# Reading a nanobody interface on an Enterococcus BD-FAE-like protein

The target is a BD-FAE-like domain-containing protein from Enterococcus, and the sequence shown may be just one domain of it. The binder is a 126-residue nanobody.

Target: MKTQKISYAASEECFFDLMIPNEEQVCGPIIVLIHGGYWRTELTNATLTPLQQKIASEGFICCNVEYRRGKKSPWPTPLKDVRNAITQIKDRFKALSIILIGHSVGGQLSLLNADIVDKVIGLAPVTDLIYTRDKNLGDSAVTEYYGQFASDELLKQASPIHHLPLACSLSLIIHGANDQRVHIETSLNYFRDNLSKKNNLDMLVLHDMPHGEIIQPQQEHISLMIQWIKKYSSFTEKEIEQKI

Starting nanobody: EVQLVESGGGLVQPGGSLRLSCAASGRTSNILIMAWFRQAPGQEREFVAGIRVITGKTLYADSVRGRFTNSRDNSKNTLYLQMNSLRAEDTAVYYCAASEYYVLRGKLRLDDLDYWGQGTLVTVSS

Predicted starting complex, target first:
């Protein structure tokens, strides 16, 4: 299945890879993938290309977003870039709803953009930067990117757990209990705190699912995620007819 | 930022054939749809044929289906319209157009297109 690179801003990193399924198979919303990598540049949107192919094979238009990060692109650059990408995807595919699927830091960025999409799915999402800093996760990733002296207020503003309740209609978090790069405790706390405010979040905890393997398209939980998308998504004839 | 240049228009007899070309240049990487429209004297510009860039799916107006073939050469960034079995009512200025929008409809409207060529005249006359 072929991709097309679409630019959403002047920087070479500001693009998404667009994958469109066969028209007979087109269903439901546009799926937008946001990769992780603890704000570093060595992991790119290529880490989600296999998942993108799986999702497109199920009949979804699927966008795989790249964004600026790293030392030359400090916070909130990645957040703003992802928001810009979502806005331009909305414009290009008028009348179709959007579901974000974010892995790791991509989960952070997706949950922080919940207000402009229909649904967000987090795959082992980063939700609590204070916890991440205090546990020194990702080889000092928070200190490296946000600075050794980053205030608690800055880190709370960047943490999805401090932006509850979720603004989108429904979300799903999938997370491995033995994940050593993003601890399950942060997703459990996120679920509990959101539930105290709004009942719009499903959670699947897997007893043995490492941080990196969670994005592999052959995993059973990916099939369950796709079923979840199909169950809770509507594709109305009025949305198609209004574009005509 | 995208420029479209049509060529291949001319005079042809009824029942004859003609092939139009549209060369695209500039920032073409974001183009999702390319299309042909035509405008006869005193008429509104109307959709003729389209192609979805990523899938190669072709779209046709009912009046030309079976007679015209839309195709694209990715290596030359060129859109082609092969027009066969031409009729007097096919006489028009033919415009190449392109869009950065994805349109699910089987027909394209004028407001779906971002970029336009200057047109090439096709005259079908004995």
């Amino acid at each position: 299945m072929k991709t097309q690179k679409i630019s959403y801003a002047a920087s070479e990193e500001c693009f998404f890879d667009l994958m469109i399924p066969n028209e007979e198979q087109v269903c439901g919303p546009i799926i937008v993938l946001i990769h992780g990598g603890y704000w570093r540049t060595e992991l790119t949107n290529a880490t989600l290309t296999p998942l993108q192919q799986k999702i497109a094979s199920e009949g979804f238009i699927c966008c795989n977003v790249e964004y600026r990060r790293g030392k030359k692109s400090p916070w909130p650059t990645p957040l703003k870039d992802v928001r810009n990408a979502i806005t331009q995807i909305k414009d290009r595919f008028k009348a179709l709803s959007i579901i974000l699927i974010g892995h790791s830091v991509g989960g952070q960025l997706s949950l922080l953009n919940a207000d402009i999409v229909d649904k967000v799915i987090g795959l082992a999402p980063v939700t609590d930067l204070i916890y991440t800093r205090d546990k020194n996760l990702g080889d000092s990733a928070v200190t490296e990117y946000y600075g050794q002296f980053a205030s608690d207020e800055l880190l709370k503003q960047a943490s999805p757990i401090h932006h509850l309740p979720l603004a989108c209609s429904l979300s799903l978090i999938i997370h491995g209990a033995n994940d050593q790069r993003v601890h399950i405790e942060t997703s459990l706390n996120y679920f509990r705190d959101n539930l105290s405010k709004k009942n719009n979040l499903d959670m699947l905890v897997l007893h043995d699912m490492p941080h990196g393997e969670i994005i592999q398209p052959q995993q059973e939980h990916i099939s369950l995620m796709i079923q979840w998308i199909k169950k809770y998504s509507s594709f109305t004839e009025k949305e198609i007819e209004q574009k005509i | 930022e995208v420029q479209l240049v049509e060529s291949g228009g001319g005079l042809v007899q009824p029942g004859g054939s003609l092939r139009l070309s549209c060369a695209a240049s500039g920032r073409t990487s974001n183009i999702l749809i390319m299309a042909w429209f035509r405008q006869a004297p005193g008429q509104e510009r109307e959709f003729v044929a389209g192609i979805r860039v990523i899938t190669g799916k072709t779209l046709y107006a009912d009046s030309v289906r079976g007679r015209f073939t839309n195709s694209r050469d990715n290596s030359k960034n060129t859109l082609y319209l092969q027009m066969n079995s031409l009729r007097a009512e096919d006489t028009a200025v033919y415009y190449c157009a392109a869009s950065e929008y994805y349109v699910l409809r089987g027909k394209l409207r004028l407001d779906d297109l971002d970029y336009w060529g200057q047109g090439t005249l096709v005259t079908v006359s004995s």

The target's site spans strand residues Q4 to S7 and L18, loop residues such as I20 and F93, the charged helix residues E23, D91 and R92, and the C-terminal I240 and I244. Numbering is sequential along each chain and follows no antibody scheme.

Every structure here is computed, and each verdict on binding is a prediction from the modelled interface, not a measurement. Each mutant is made from the current lead and compared with it. Mutations are always in the binder.

## 1. I54->S and Y101->F

I54 in CDR2 packs against the target's K2, T3, Q4, L18 and I20, while Y101 in CDR3 rests on its D91 and K94.

The mutant ranks worse, and the starting design stays. No reliable pose emerges. Small, polar serine probably suits the L18 and I20 surface poorly, though the lost hydroxyl at 101 may also matter.

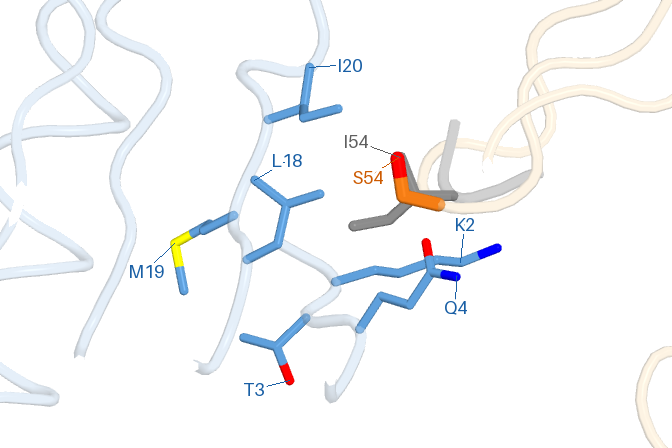
I54->S near the target's Q4, L18 and I20, with the old side chain gray, the new one orange and target residues blue. These views use one predicted model apiece and draw its polar contacts as dashes; the text follows the consensus of the predictions, so the two can differ.

## 2. L32->K, R52->S and R105->E

L32 in CDR1 grazes the target's Q4, I6, L18 and F93. R52 in CDR2 forms a salt bridge with its E23, and R105 in CDR3 has no stable partner.

The result is a large predicted loss, with no dependable pose, so the mutations are dropped. Removing a salt bridge and placing lysine beside nonpolar residues are both plausible causes, but they cannot be separated from the charge reversal at 105.

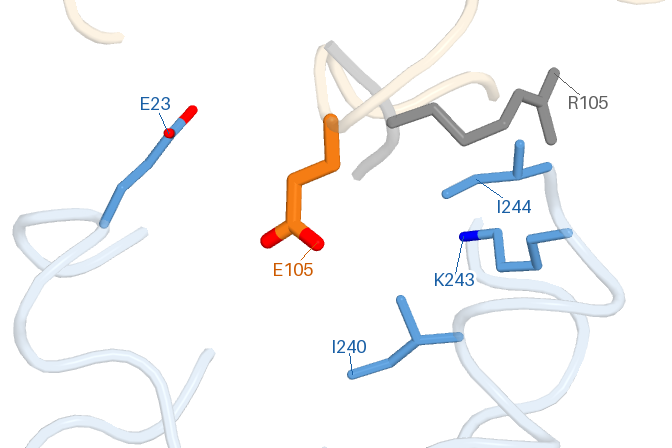
R105->E, overlaid on the earlier design's pose, near the target's E23, I240, K243 and I244.

## 3. Y102->R and R105->F

Y102 in CDR3 lies against the target's I20 and F93, and its backbone hydrogen-bonds to that of R92. R105 makes no lasting contact.

The modelled interaction gets much weaker, and neither mutation is kept. The binder's placement is uncertain. Exchanging a ring for a charge on a hydrophobic patch is a likely cost, although R105->F may contribute.

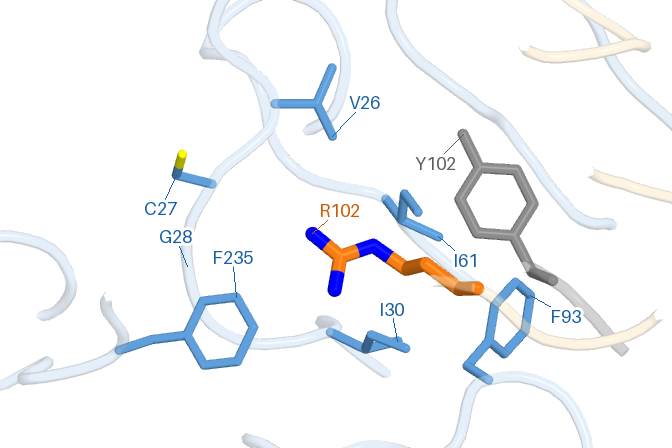
Y102->R with the target's V26, I61 and F93.

## 4. S29->G and I54->V

S29 in CDR1 makes a backbone hydrogen bond to the target's Q4. I54 covers the target's K2 to Q4, L18 and I20.

This mutant is expected to be a stronger binder and becomes the current lead. G29 keeps the backbone bond, and V54 packs on a smaller area, at Q4 and I20. Unlike serine, valine preserves nonpolar character, and glycine may let the loop settle more comfortably. Neither mutation can be credited alone.

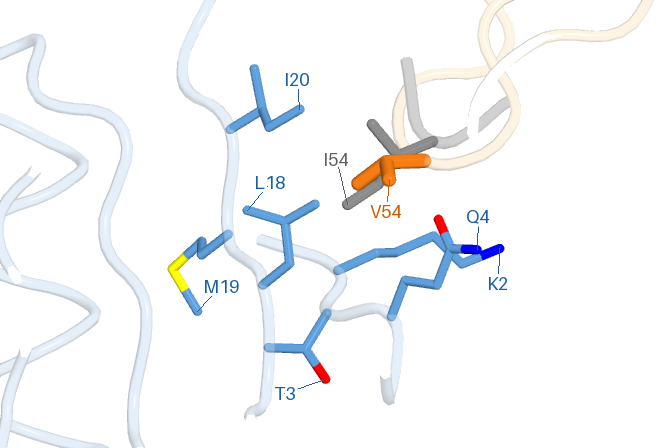
I54->V beside the target's Q4, L18 and I20.

## 5. E100->Y

E100 in CDR3 holds the target's R92 through a salt bridge and a backbone hydrogen bond.

The predicted effect is strongly negative, and E100 stays. The model offers no trustworthy pose. Neutral tyrosine cannot replace the charge pairing, which probably accounts for some of the loss.

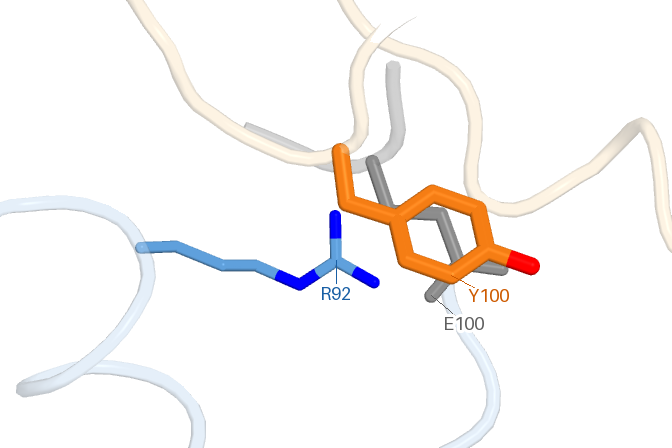
E100->Y next to the target's R92.

## 6. N30->E

N30 in CDR1 packs on the target's I6 and R92. It also hydrogen-bonds to the backbone of S7 and makes a backbone hydrogen bond with R92.

The mutant ranks far worse and is set aside, with its pose unresolved. Glutamate might seem a natural partner for R92, but it is longer than asparagine and its side chain cannot donate a hydrogen bond, so it may not fit against the strand.

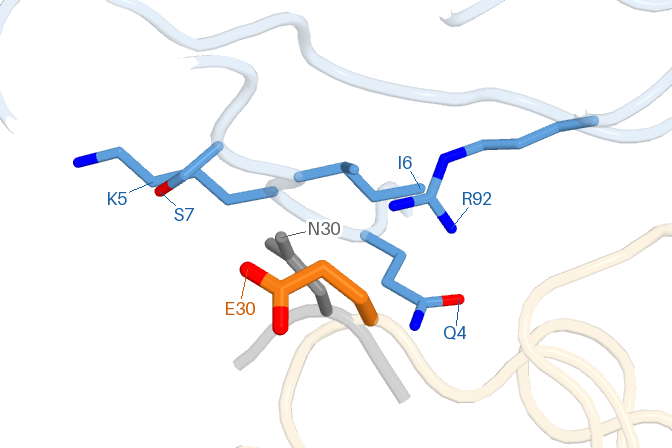
N30->E with the target's I6, S7 and R92.

## 7. Y102->I

In the current lead, Y102 contacts the target's I20, I61 and F93 and pairs with R92 backbone to backbone.

A large predicted loss follows, and tyrosine is retained. No pose is convincing. Hydrophobicity alone seems insufficient here, perhaps because branched isoleucine lacks the reach and flat face of a ring.

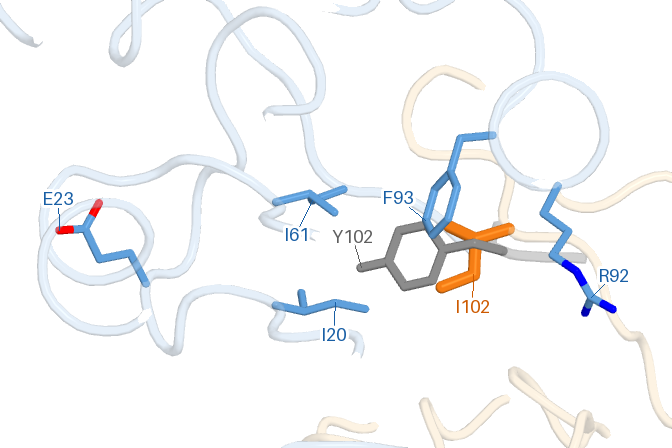
Y102->I among the target's I20, I61, R92 and F93.

## 8. Y101->R

Y101 hydrogen-bonds to the target's D91 and packs on D91, R92 and K94.

The modelled interaction gets stronger, making this the current lead. R101 only brushes D91 and R92, while the binder's L32 now packs on the target's L18. The local contacts do not explain the gain, though a small shift that seats CDR1 better might.

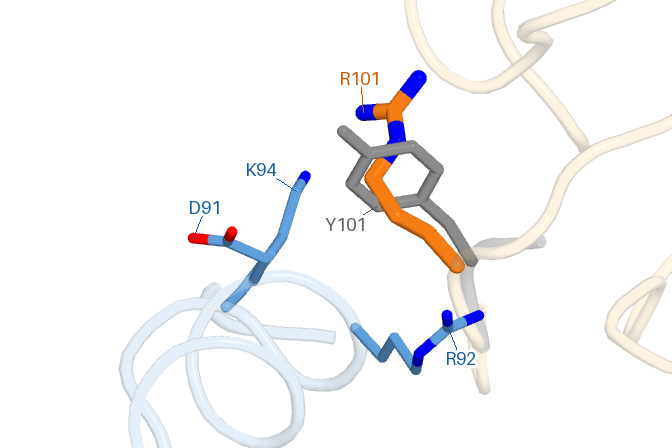
Y101->R near the target's D91, R92 and K94.

## 9. G29->T and N30->T

G29 makes the backbone bond to the target's Q4, and N30 engages its I6, S7 and R92.

This pair is expected to give a much weaker binder and is discarded. No clear pose is found. Adjacent branched side chains may restrict the loop, and threonine may miss asparagine's bond to S7, but their shares are unknown.

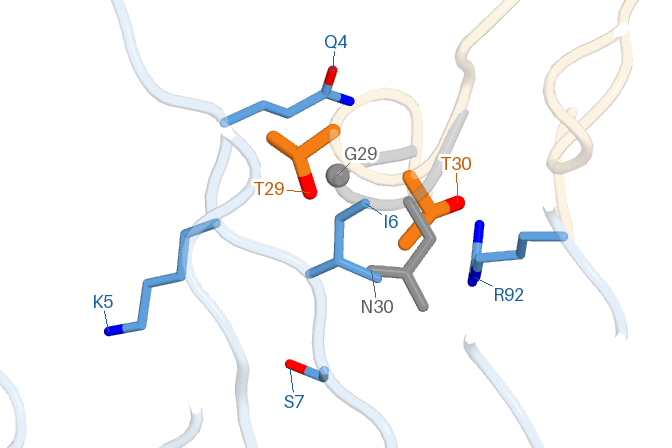
G29->T and N30->T along the target's Q4 to S7, with R92.

## 10. E100->Y with R101 present

The mutation from mutant 5 now has arginine as its neighbour. E100 still has its salt bridge and backbone bond to the target's R92.

The mutant ranks worse, so the current lead stands. Y100 keeps the backbone bond, packs on D91 and R92, and hydrogen-bonds to D91. However, the salt bridge is gone, and the binder's N30 no longer packs on the target's I6. Losses in both backgrounds suggest that the charge pair is worth more than a ring's contacts.

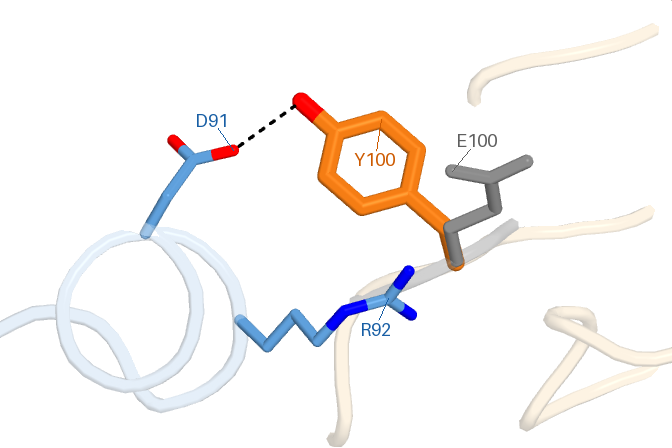
E100->Y with the target's D91 and R92.

## 11. G29->Y, L32->G and E100->Q

G29 bonds to the target's Q4 through the backbone, L32 packs on L18, and E100 pairs with R92.

The modelled interaction weakens sharply, leaving no credible pose, and the current lead is unchanged. Added bulk at 29, lost packing at 32 and lost charge at 100 could each be responsible.

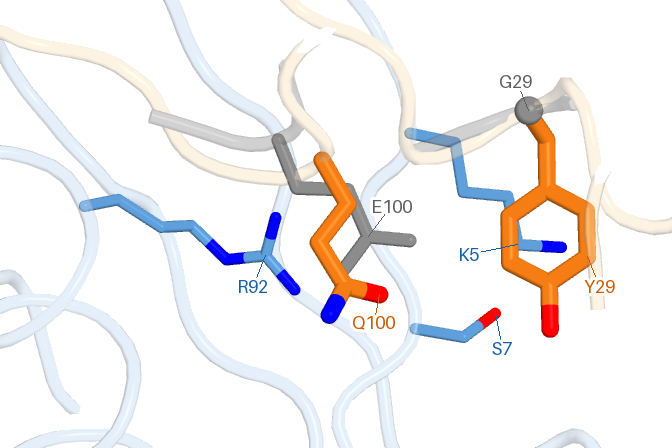
G29->Y and E100->Q, overlaid on the earlier design's pose, with the target's K5, S7 and R92.

## 12. V53->I and Y102->F

V53 in CDR2 skims the target's Q4. Y102 packs on its I20 and F93, hydrogen-bonds to E23 and shares a backbone bond with R92.

The predicted effect is about neutral, and the mutations are not adopted. I53 remains marginal. F102 loses the E23 bond but keeps the backbone pairing and packs on I20, I61, F93 and I244, while the binder's L32 gains contact with the target's I6. Read alongside mutant 7, this suggests that the ring matters more than its hydroxyl.

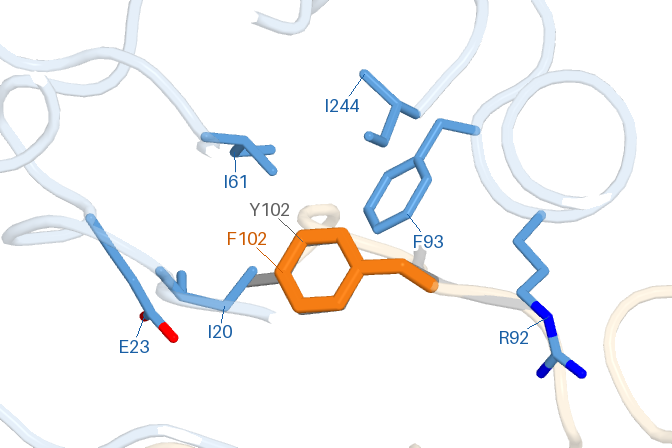
Y102->F with the target's I20, E23, I61, F93 and I244.

## 13. V103->T, G106->K and K107->T

None of these CDR3 residues has a persistent contact with the target.

There is a predicted gain, and all three mutations enter the current lead. T103 lightly touches the target's I244, while K106 and T107 remain unengaged. These contacts leave the gain unexplained, although altered loop shape is one possibility.

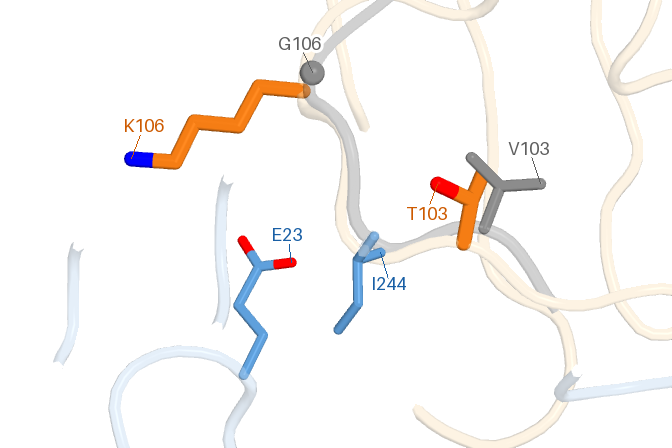
V103->T and G106->K near the target's E23 and I244.

## 14. L32->P and K57->G

L32 packs on the target's L18. K57 in CDR2 lies against its E23 and forms a salt bridge with it.

The mutant ranks much worse and is not kept. Its pose cannot be assigned with confidence. Proline may distort CDR1, and glycine cannot pair with E23, so either or both could be responsible.

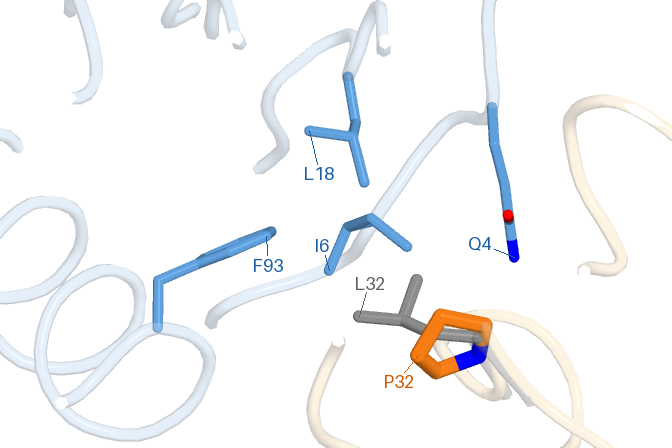
L32->P, overlaid on the earlier design's pose, with the target's Q4, I6, L18 and F93.

## The resulting design

Mutant 13 is the best overall. It carries S29->G, I54->V, Y101->R, V103->T, G106->K and K107->T, ranks far better than the start, and has a confidently predicted interface.

Final nanobody: EVQLVESGGGLVQPGGSLRLSCAASGRTGNILIMAWFRQAPGQEREFVAGIRVVTGKTLYADSVRGRFTNSRDNSKNTLYLQMNSLRAEDTAVYYCAASERYTLRKTLRLDDLDYWGQGTLVTVSS

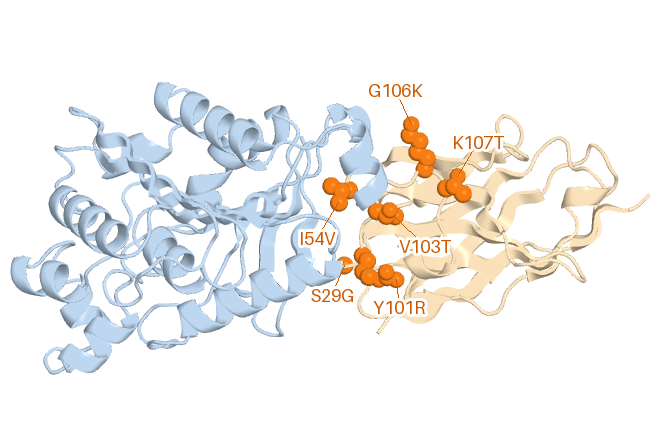
The whole final complex, with the target pale blue, the binder pale orange and side chains that differ from the start as orange spheres.

## What this target wants

The predictions favor a CDR1 that lies along the target's Q4 to S7, with backbone bonds from G29 and I31 and asparagine at 30. They favor nonpolar binder residues at 32 and 54 against the target's L18 and I20, and an aromatic ring at 102 over its I20 and F93.

In the final model, the binder's E100 pairs with the target's R92, and its R52 and K57 pair with E23. The binder's L104 and R105 reach the target's I244, and arginine is preferred to tyrosine at 101.

The clearest changes to avoid, each tested alone, are glutamate at 30, tyrosine at 100 and isoleucine at 102. Larger residues at 29, replacement of L32, serine at 54 and removal of the charges facing E23 also look unfavorable, though they appear only in combined mutants.